Study questions: redesigning a helical minibinder for a DUF1934 domain-containing protein

The target is a DUF1934 domain-containing protein from Mycoplasmopsis, and the binder is a minibinder of 86 residues.

Target sequence: MKIRFTSIQDHKIKNQEPKIVSFEADAEYDLFLDDEDPKQLQYHTYHFKEPSIGESNRIEINSERVNIFTGMSTLTMLKGQKAPNSFVKVDGTQFFLKPFLHEVVIEGNIKKFKYELFGPKDDLIGEFNVSIEELE

Starting binder, the first baseline: MSEEEREEREEREKAEIARYLRSKGLDGLADIAERDYRYYVRNGLTAEEILWGYVQADKRIPPTSIIGDIYASALLYIMAERARRR

Modelled complex:
């Protein structure tokens, strides 16, 4: 299927416009159930290549959790709390991050989520509003 | 060096780095550099090292990538932690 991916990236800098990363991509869509999830919620799962660098992205979305996997990063998110075990790889080092998932909206062909990303000292790196629109 | 002199130096260095990054079309990184400059300098990075870090991050993963700005922040944080320990 074809999707429109949009990420509105706000570094919370006074008098600055948020940065927008947006593109269309061919995505593999699937429903995935993690049998170990006590709520038994299915993920809407998208796998696509980011055009700018050709890196694979896997994004898994349900009403309580969002997971993002790239070649260089893993973001695992839980609604309403800073979540452990997220990182980006830099020079072979895992730099740990703490995402806080604020909101997930699942409305037919549109999945949206909003999260904040904190560093290891709870410093704000940025706020991200992401949407995936299924185009066909 | 007095606190006032230190802050004035930091503001000049920060402005020079941000101006350079904007001259290369790296407006997003310039904004991040302005936000975080003082933290990195106070952890022991020089202005030259900070600029180098943002330039390297852009070369490795451009800011047009989904994770570009996250990667840049991570690289500079790692550099700052290493500088603090030396």
């Amino acid at each position: 299927m074809k999707i429109r991916f949009t990420s509105i990236q706000d570094h919370k800098i006074k008098n600055q416009e948020p940065k927008i990363v947006s593109f269309e991509a061919d995505a593999e869509y699937d429903l995935f159930l993690d049998d170990e999830d006590p709520k038994q919620l299915q993920y809407h799962t998208y796998h696509f290549k980011e055009p700018s660098i050709g890196e694979s992205n896997r994004i898994e979305i349900n009403s309580e959790r969002v997971n993002i996997f790239t070649g260089m990063s893993t973001l695992t998110m839980l609604k309403g709390q800073k979540a452990p075990n997220s990182f980006v790889k830099v020079d072979g080092t895992q730099f740990f991050l703490k995402p806080f998932l604020h909101e997930v909206v699942i409305e037919g062909n549109i999945k949206k989520f909003k999260y904040e990303l904190f560093g290891p000292k709870d410093d704000l790196i940025g706020e991200f509003n992401v949407s995936i629109e299924e185009l066909e | 060096m007095s606190e006032e002199e230190r802050e004035e130096r930091e503001e000049r260095e920060k402005a020079e780095i941000a101006r350079y990054l904007r001259s290369k079309g790296l407006d997003g990184l310039a904004d991040i550099a302005e936000r975080d400059y003082r933290y990195y300098v106070r952890n022991g990075l020089t202005a030259e090292e900070i600029l180098w870090g943002y330039v390297q991050a852009d070369k490795r993963i451009p800011p047009t990538s989904i994770i570009g700005d996250i990667y840049a922040s991570a690289l500079l944080y790692i550099m700052a932690e290493r500088a603090r320990r030396r």

All structures here are computed models, and whether a change helps or hurts binding is likewise a computed prediction that no experiment has checked.

Problem: Pro62 of the binder lies in the loop between its third and fourth helices. The first variant carries the substitution P62Y. Does it improve on the baseline?

Solution: No. P62Y is predicted to bind far worse, and the baseline stays as it was. In the baseline, Pro62 packs against the target's Ile53. With Tyr62 the model no longer settles on a dependable placement, so there are no new contacts to interpret. A likely reason is size: tyrosine is much bulkier than proline, and this spot may have no room for it.

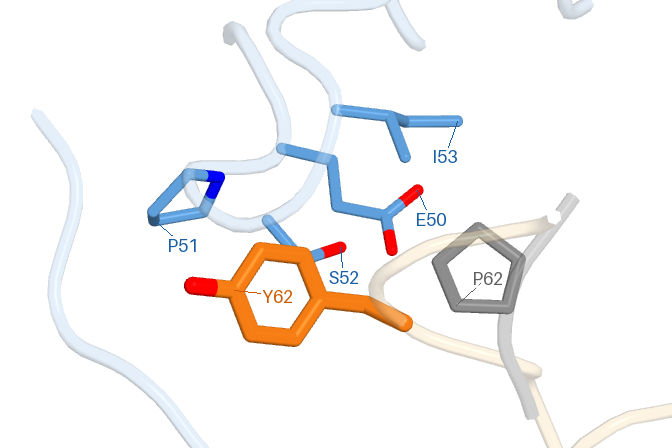
Close-up of P62Y laid onto the earlier design's pose, with the old side chain in gray, the new one in orange and target residues Glu50, Pro51, Ser52 and Ile53 in blue. The close-ups each come from a single predicted structure, whose polar contacts are dashed; some don't hold up in repeat predictions, and the text doesn't count them.

Problem: Tyr39 sits on the binder's second helix. The next variant makes the substitution Y39N. What happens to predicted affinity?

Solution: It hardly changes, so the baseline is kept. Tyr39 makes only marginal contact with the target's Lys121, and Asn39 makes no lasting contact at all. Elsewhere, the binder's Asp31 now packs on the target's Ile13, and its Asp69 on Lys19. The flat result suggests that a side chain with so little contact has little to lose.

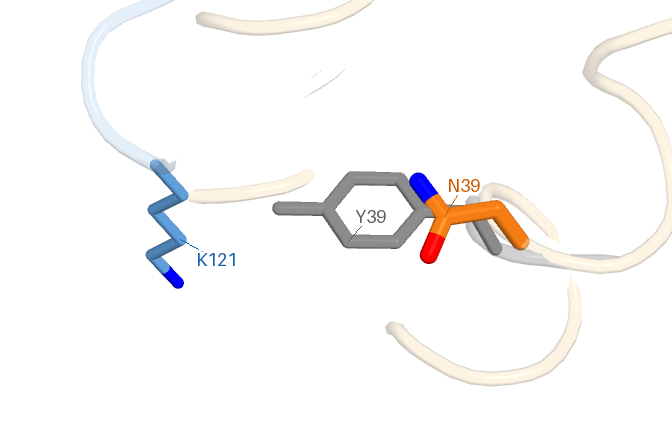
Close-up of Y39N, with target residue Lys121 drawn.

Problem: Glu81 is on the binder's fourth helix. Consider the substitution E81F. Is it favored?

Solution: It is strongly disfavored by the calculation, and the baseline stands. Glu81 forms a salt bridge with the target's Lys121. Phe81 leaves the model without a trustworthy pose, so its own contacts cannot be read. Phenylalanine has no charge with which to answer the lysine, which probably accounts for at least part of the loss.

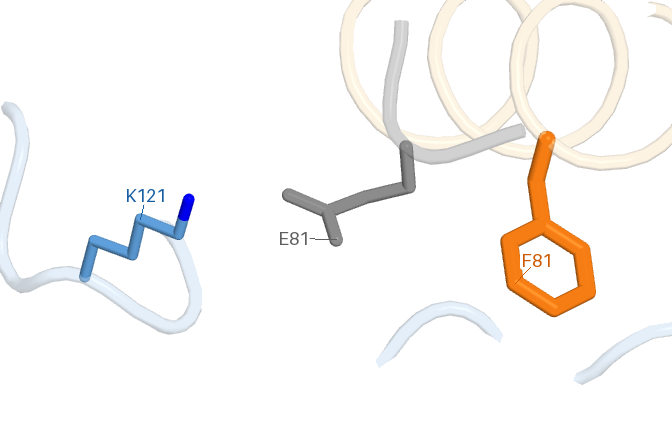
Close-up of E81F laid onto the earlier design's pose, with target residue Lys121 drawn.

Problem: Ile32 is on the second helix of the binder. The substitution I32V trims it slightly while keeping it greasy. Does the smaller side chain serve as well?

Solution: Not according to the model: I32V is predicted to bind worse, and the baseline is unchanged. Both the original isoleucine and the new valine pack on the target's His11, so the kind of contact survives. The likely cost is that valine is smaller and fills the space less fully.

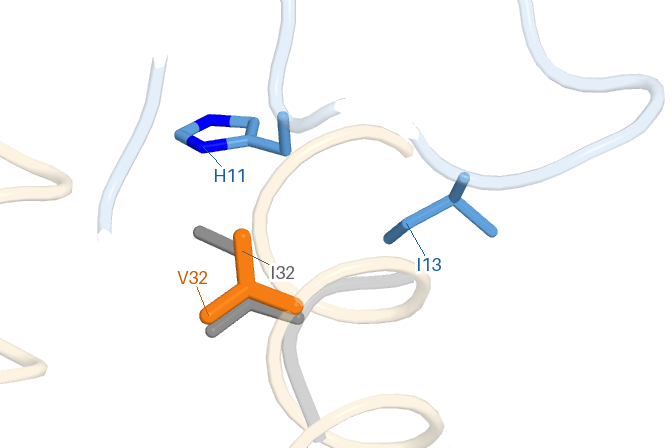
Close-up of I32V, with target residues His11 and Ile13 drawn.

Problem: Tyr71 belongs to the binder's fourth helix. A variant brings in the substitution Y71R. How does it compare with the baseline?

Solution: Predicted affinity decreases sharply, and the baseline is retained. Tyr71 packs on the target's Met72 and Val90, both nonpolar. Once arginine is there, the model finds no binding arrangement it can stand behind. The inference is that a charged side chain is a poor replacement for an aromatic one beside such greasy neighbors.

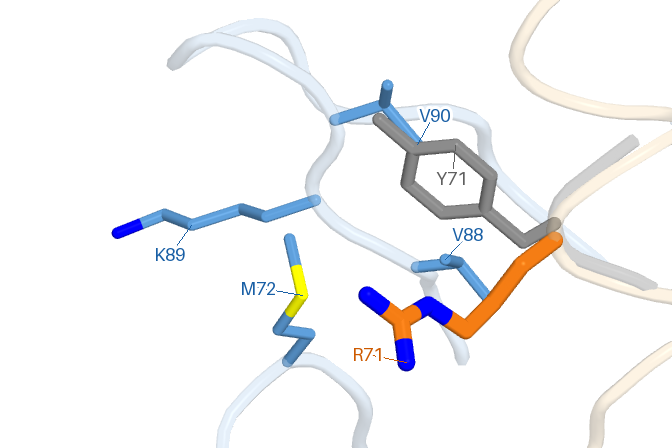
Close-up of Y71R laid onto the earlier design's pose, with target residues Met72, Val88, Lys89 and Val90 drawn.

Problem: Return to Ile32 on the second helix, this time with the substitution I32T. Can a small, more polar residue do the job?

Solution: The change is expected to hurt, so the baseline carries on. Ile32's packing on the target's His11 disappears, and Thr32 finds no stable partner on the target. The hydrogen bond between the binder's Ser65 and the target's Glu50 is lost as well. Threonine is smaller and more polar than isoleucine, which probably explains the missing packing.

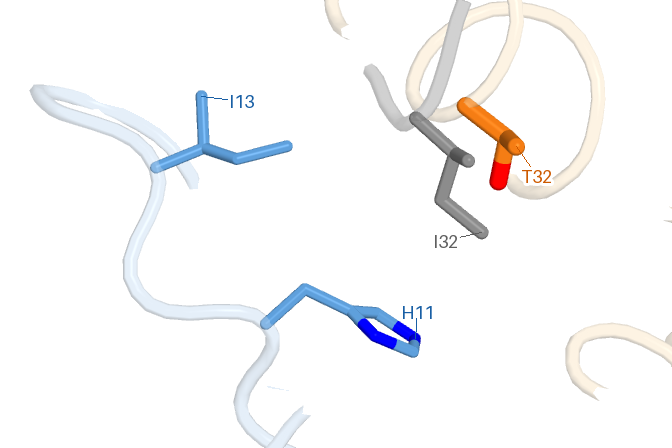
Close-up of I32T, with target residues His11 and Ile13 drawn.

Problem: The same position can also be made larger. What does the substitution I32Y do?

Solution: It is predicted to bind worse, and the baseline remains. This happens even though Tyr32 still packs on the target's His11 and adds a hydrogen bond to it, while the binder's Asp31 gains packing on Ile13. The contacts alone do not explain the loss. Since smaller, more polar and bulkier replacements all fall short here, isoleucine's size and greasiness may simply be a good match.

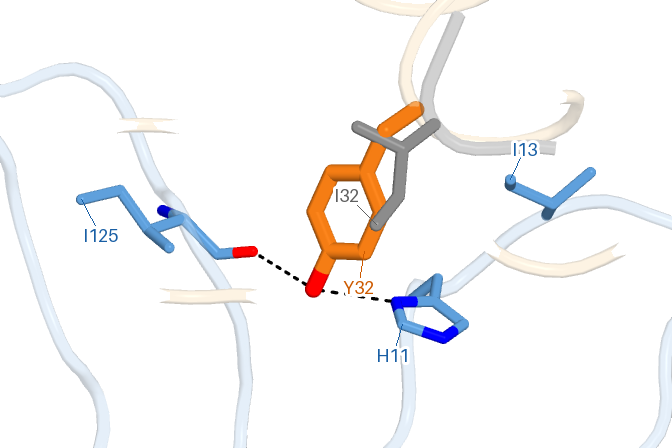
Close-up of I32Y, with target residues His11, Ile13 and Ile125 drawn.

Problem: Arg22 is on the binder's first helix. The substitution R22E reverses its charge. Does this matter?

Solution: Barely, if at all: the variant comes out level with the baseline, which is kept. Arg22 only grazes the target's Gln16, and Glu22 holds no steady contact. The binder's Asp69 picks up packing on the target's Lys19. At the fringe of the interface, even a reversed charge seems to count for little.

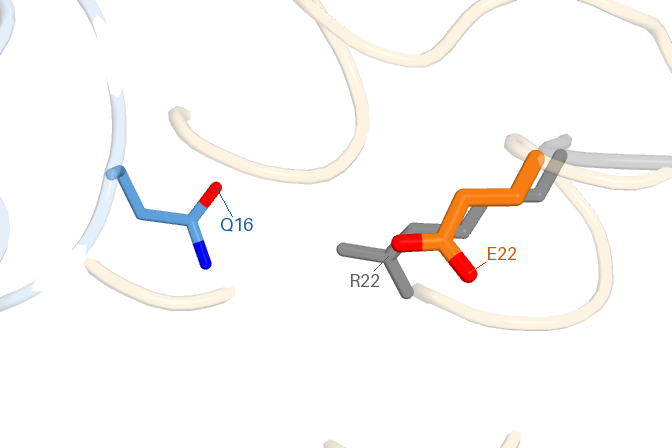
Close-up of R22E, with target residue Gln16 drawn.

Problem: Ser65 is in the loop leading into the fourth helix. The substitution S65A removes its hydroxyl group. What is the predicted effect?

Solution: There is no clear effect, and the baseline stays in place. Ser65 hydrogen-bonds to the target's Glu50; Ala65 cannot do so through its side chain, but packs on the target's Ile53 instead. One plausible reading is that the new nonpolar contact roughly pays for the lost polar one.

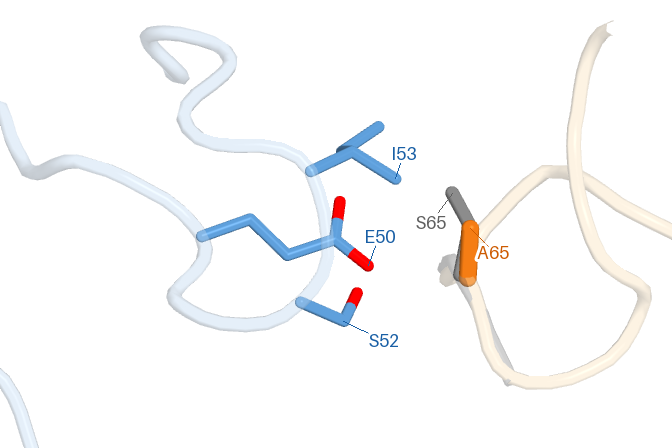
Close-up of S65A, with target residues Glu50, Ser52 and Ile53 drawn.

Problem: Asp31 is on the second helix. In the substitution D31N, the shape is nearly preserved but the negative charge goes. Is the charge needed?

Solution: Apparently not, since the variant is predicted to bind about as well as the baseline, which is not replaced. Aspartate and asparagine both pack on the target's Gln16, and the binder's Asp69 gains packing on Lys19. Glutamine is neutral, so a charge facing it probably offers no special advantage.

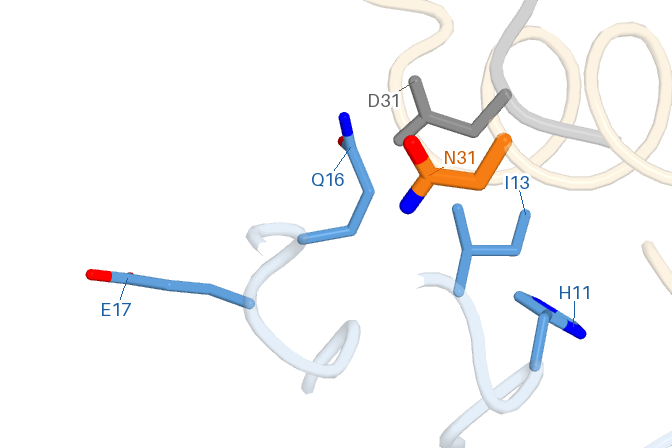
Close-up of D31N, with target residues His11, Ile13, Gln16 and Glu17 drawn.

Problem: Tyr54 is on the binder's third helix. The substitution Y54F takes away only its hydroxyl group. Can so small a change register?

Solution: It does: predicted affinity increases, and the design with Phe54 becomes the new baseline. Neither Tyr54 nor Phe54 has a steady contact with the target. The binder's Asp31 gains packing on Ile13 and its Asp69 on Lys19, but the same gains accompany Y39N, which brings no improvement. The contacts therefore leave this result unexplained.

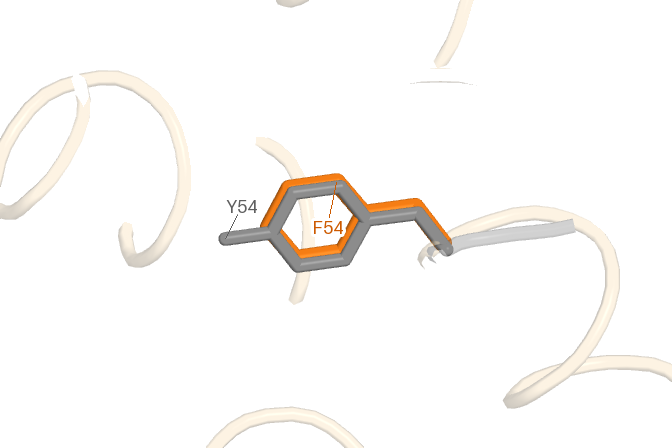
Close-up of Y54F, where no target residue is close enough to be drawn.

Problem: Ala74 lies on the fourth helix. Starting from the baseline with Phe54, a variant adds the substitution A74W. Does a large aromatic side chain pay off?

Solution: It does not. A74W is heavily disfavored by the calculation, and the Phe54 design remains the baseline. Ala74 packs on the target's Phe95. With Trp74, the model cannot commit to a way of docking. Tryptophan is far larger than alanine, so crowding is the likeliest explanation.

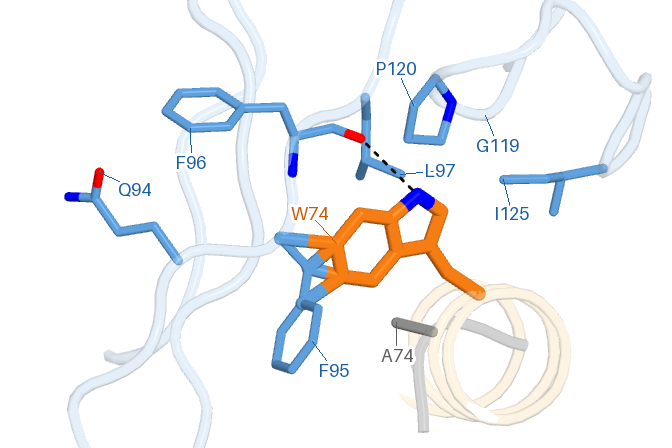
Close-up of A74W laid onto the earlier design's pose, with target residues Gln94, Phe95, Phe96, Leu97, Gly119, Pro120 and Ile125 drawn.

Problem: Ile66 is in the loop just before the fourth helix. The substitution I66W also introduces tryptophan. What is the outcome here?

Solution: This variant is predicted to bind better, and it becomes the baseline, now carrying both Phe54 and Trp66. Ile66 packs on the target's Phe5, Phe23 and Glu50. Trp66 packs on Phe5, Ile68 and Leu75, and adds a hydrogen bond to Asn57. The residue's backbone hydrogen bonds to Gln9 and Glu50 persist. The gain probably comes from a broad aromatic surface meeting nonpolar neighbors.

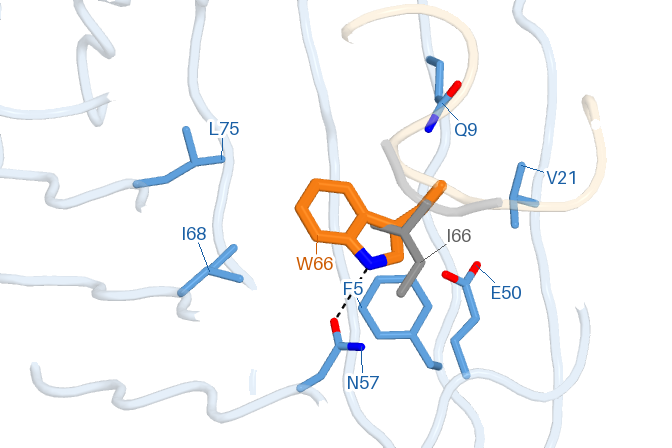
Close-up of I66W, with target residues Phe5, Gln9, Val21, Glu50, Asn57, Ile68 and Leu75 drawn.

Problem: Tyr71 on the fourth helix is changed again, now in the Trp66 baseline, by the substitution Y71N. Does a small, uncharged polar residue work?

Solution: No, predicted affinity drops by a wide margin, and the baseline holds. Tyr71 packs on the target's Val90. Asn71 instead packs on Met72 and Val88 and hydrogen-bonds to Ser73, yet the binder's Asp31 and Ile32 lose their packing on His11, and Arg35 loses a bond to the backbone of Leu124. As with Y71R, the aromatic ring is gone, which may be the common fault.

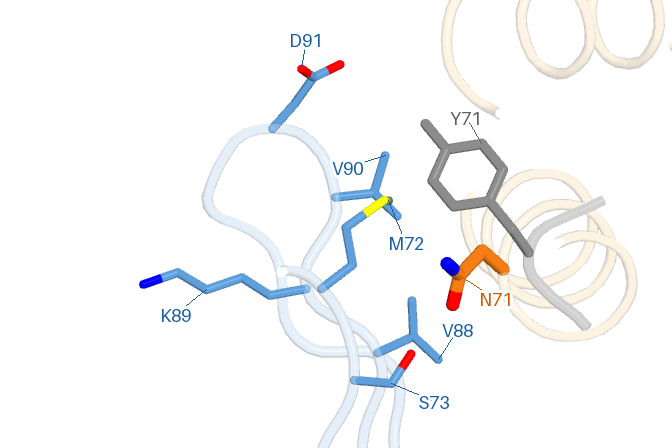
Close-up of Y71N, with target residues Met72, Ser73, Val88, Lys89, Val90 and Asp91 drawn.

Problem: Ile70, also on the fourth helix, receives the substitution I70E. Is a negative charge tolerated?

Solution: The calculation says it is not: I70E is expected to hurt badly, and the baseline is kept. Ile70 packs on the target's Leu117 and Phe128. For Glu70 no reliable pose emerges. Placing a charge against two greasy side chains, with no compensating partner evident, is the probable problem.

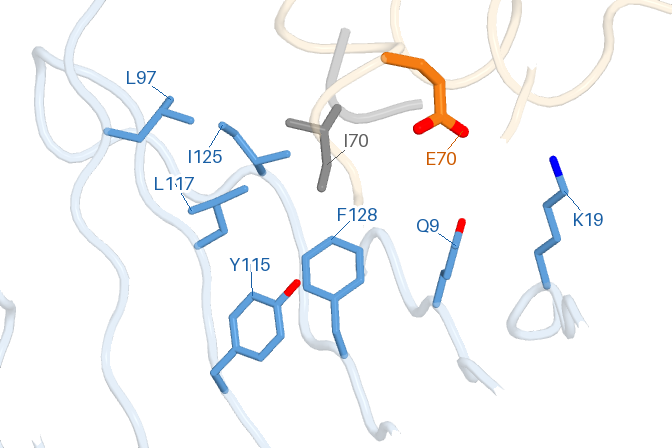
Close-up of I70E laid onto the earlier design's pose, with target residues Gln9, Lys19, Leu97, Tyr115, Leu117, Ile125 and Phe128 drawn.

Problem: Arg35 is on the second helix. What follows from the substitution R35Y?

Solution: The variant is predicted to bind much worse, so the baseline is not replaced. Arg35's side chain hydrogen-bonds to the backbone of the target's His11, Leu124 and Ile125, and packs on Ile13 and Ile125. Tyr35 keeps only the packing on Ile13. The salt bridge between the binder's Glu81 and the target's Lys121 also goes. Losing arginine's long, polar reach is a reasonable explanation.

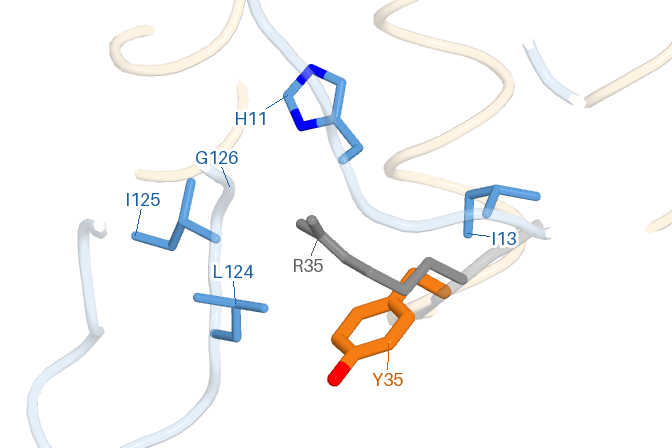
Close-up of R35Y, with target residues His11, Ile13, Leu124, Ile125 and Gly126 drawn.

The best design overall is thus the starting binder with Y54F and I66W, and it is predicted to bind far better than the start.

Final binder: MSEEEREEREEREKAEIARYLRSKGLDGLADIAERDYRYYVRNGLTAEEILWGFVQADKRIPPTSWIGDIYASALLYIMAERARRR

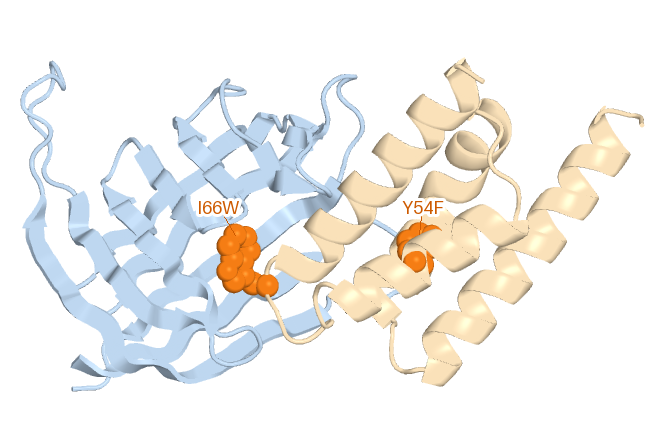
The whole final complex, with the target in pale blue, the binder in pale orange and the side chains that differ from the start shown as orange spheres.

What does this target want from a binder? The predictions favor a fourth helix that keeps an aromatic residue at 71, a greasy one at 70 and a small one at 74, with a negative charge at 81 to meet the target's Lys121. On the second helix, they favor arginine at 35, for its bonds to the target's backbone, and isoleucine at 32, where valine, threonine and tyrosine all do worse. In the loop, tryptophan at 66 is preferred to isoleucine, while proline at 62 should not give way to a bulky tyrosine.

Positions 22, 31, 39 and 65 look forgiving, at least to the single substitution tried at each. Phenylalanine at 54 is favored for reasons the contacts do not show. The things to avoid are charge against the target's nonpolar patches, bulk where the fit is already close, and the loss of a well-placed ionic or hydrogen-bonding partner. Tryptophan makes the point about context: it is predicted to help at 66 and to do serious harm at 74.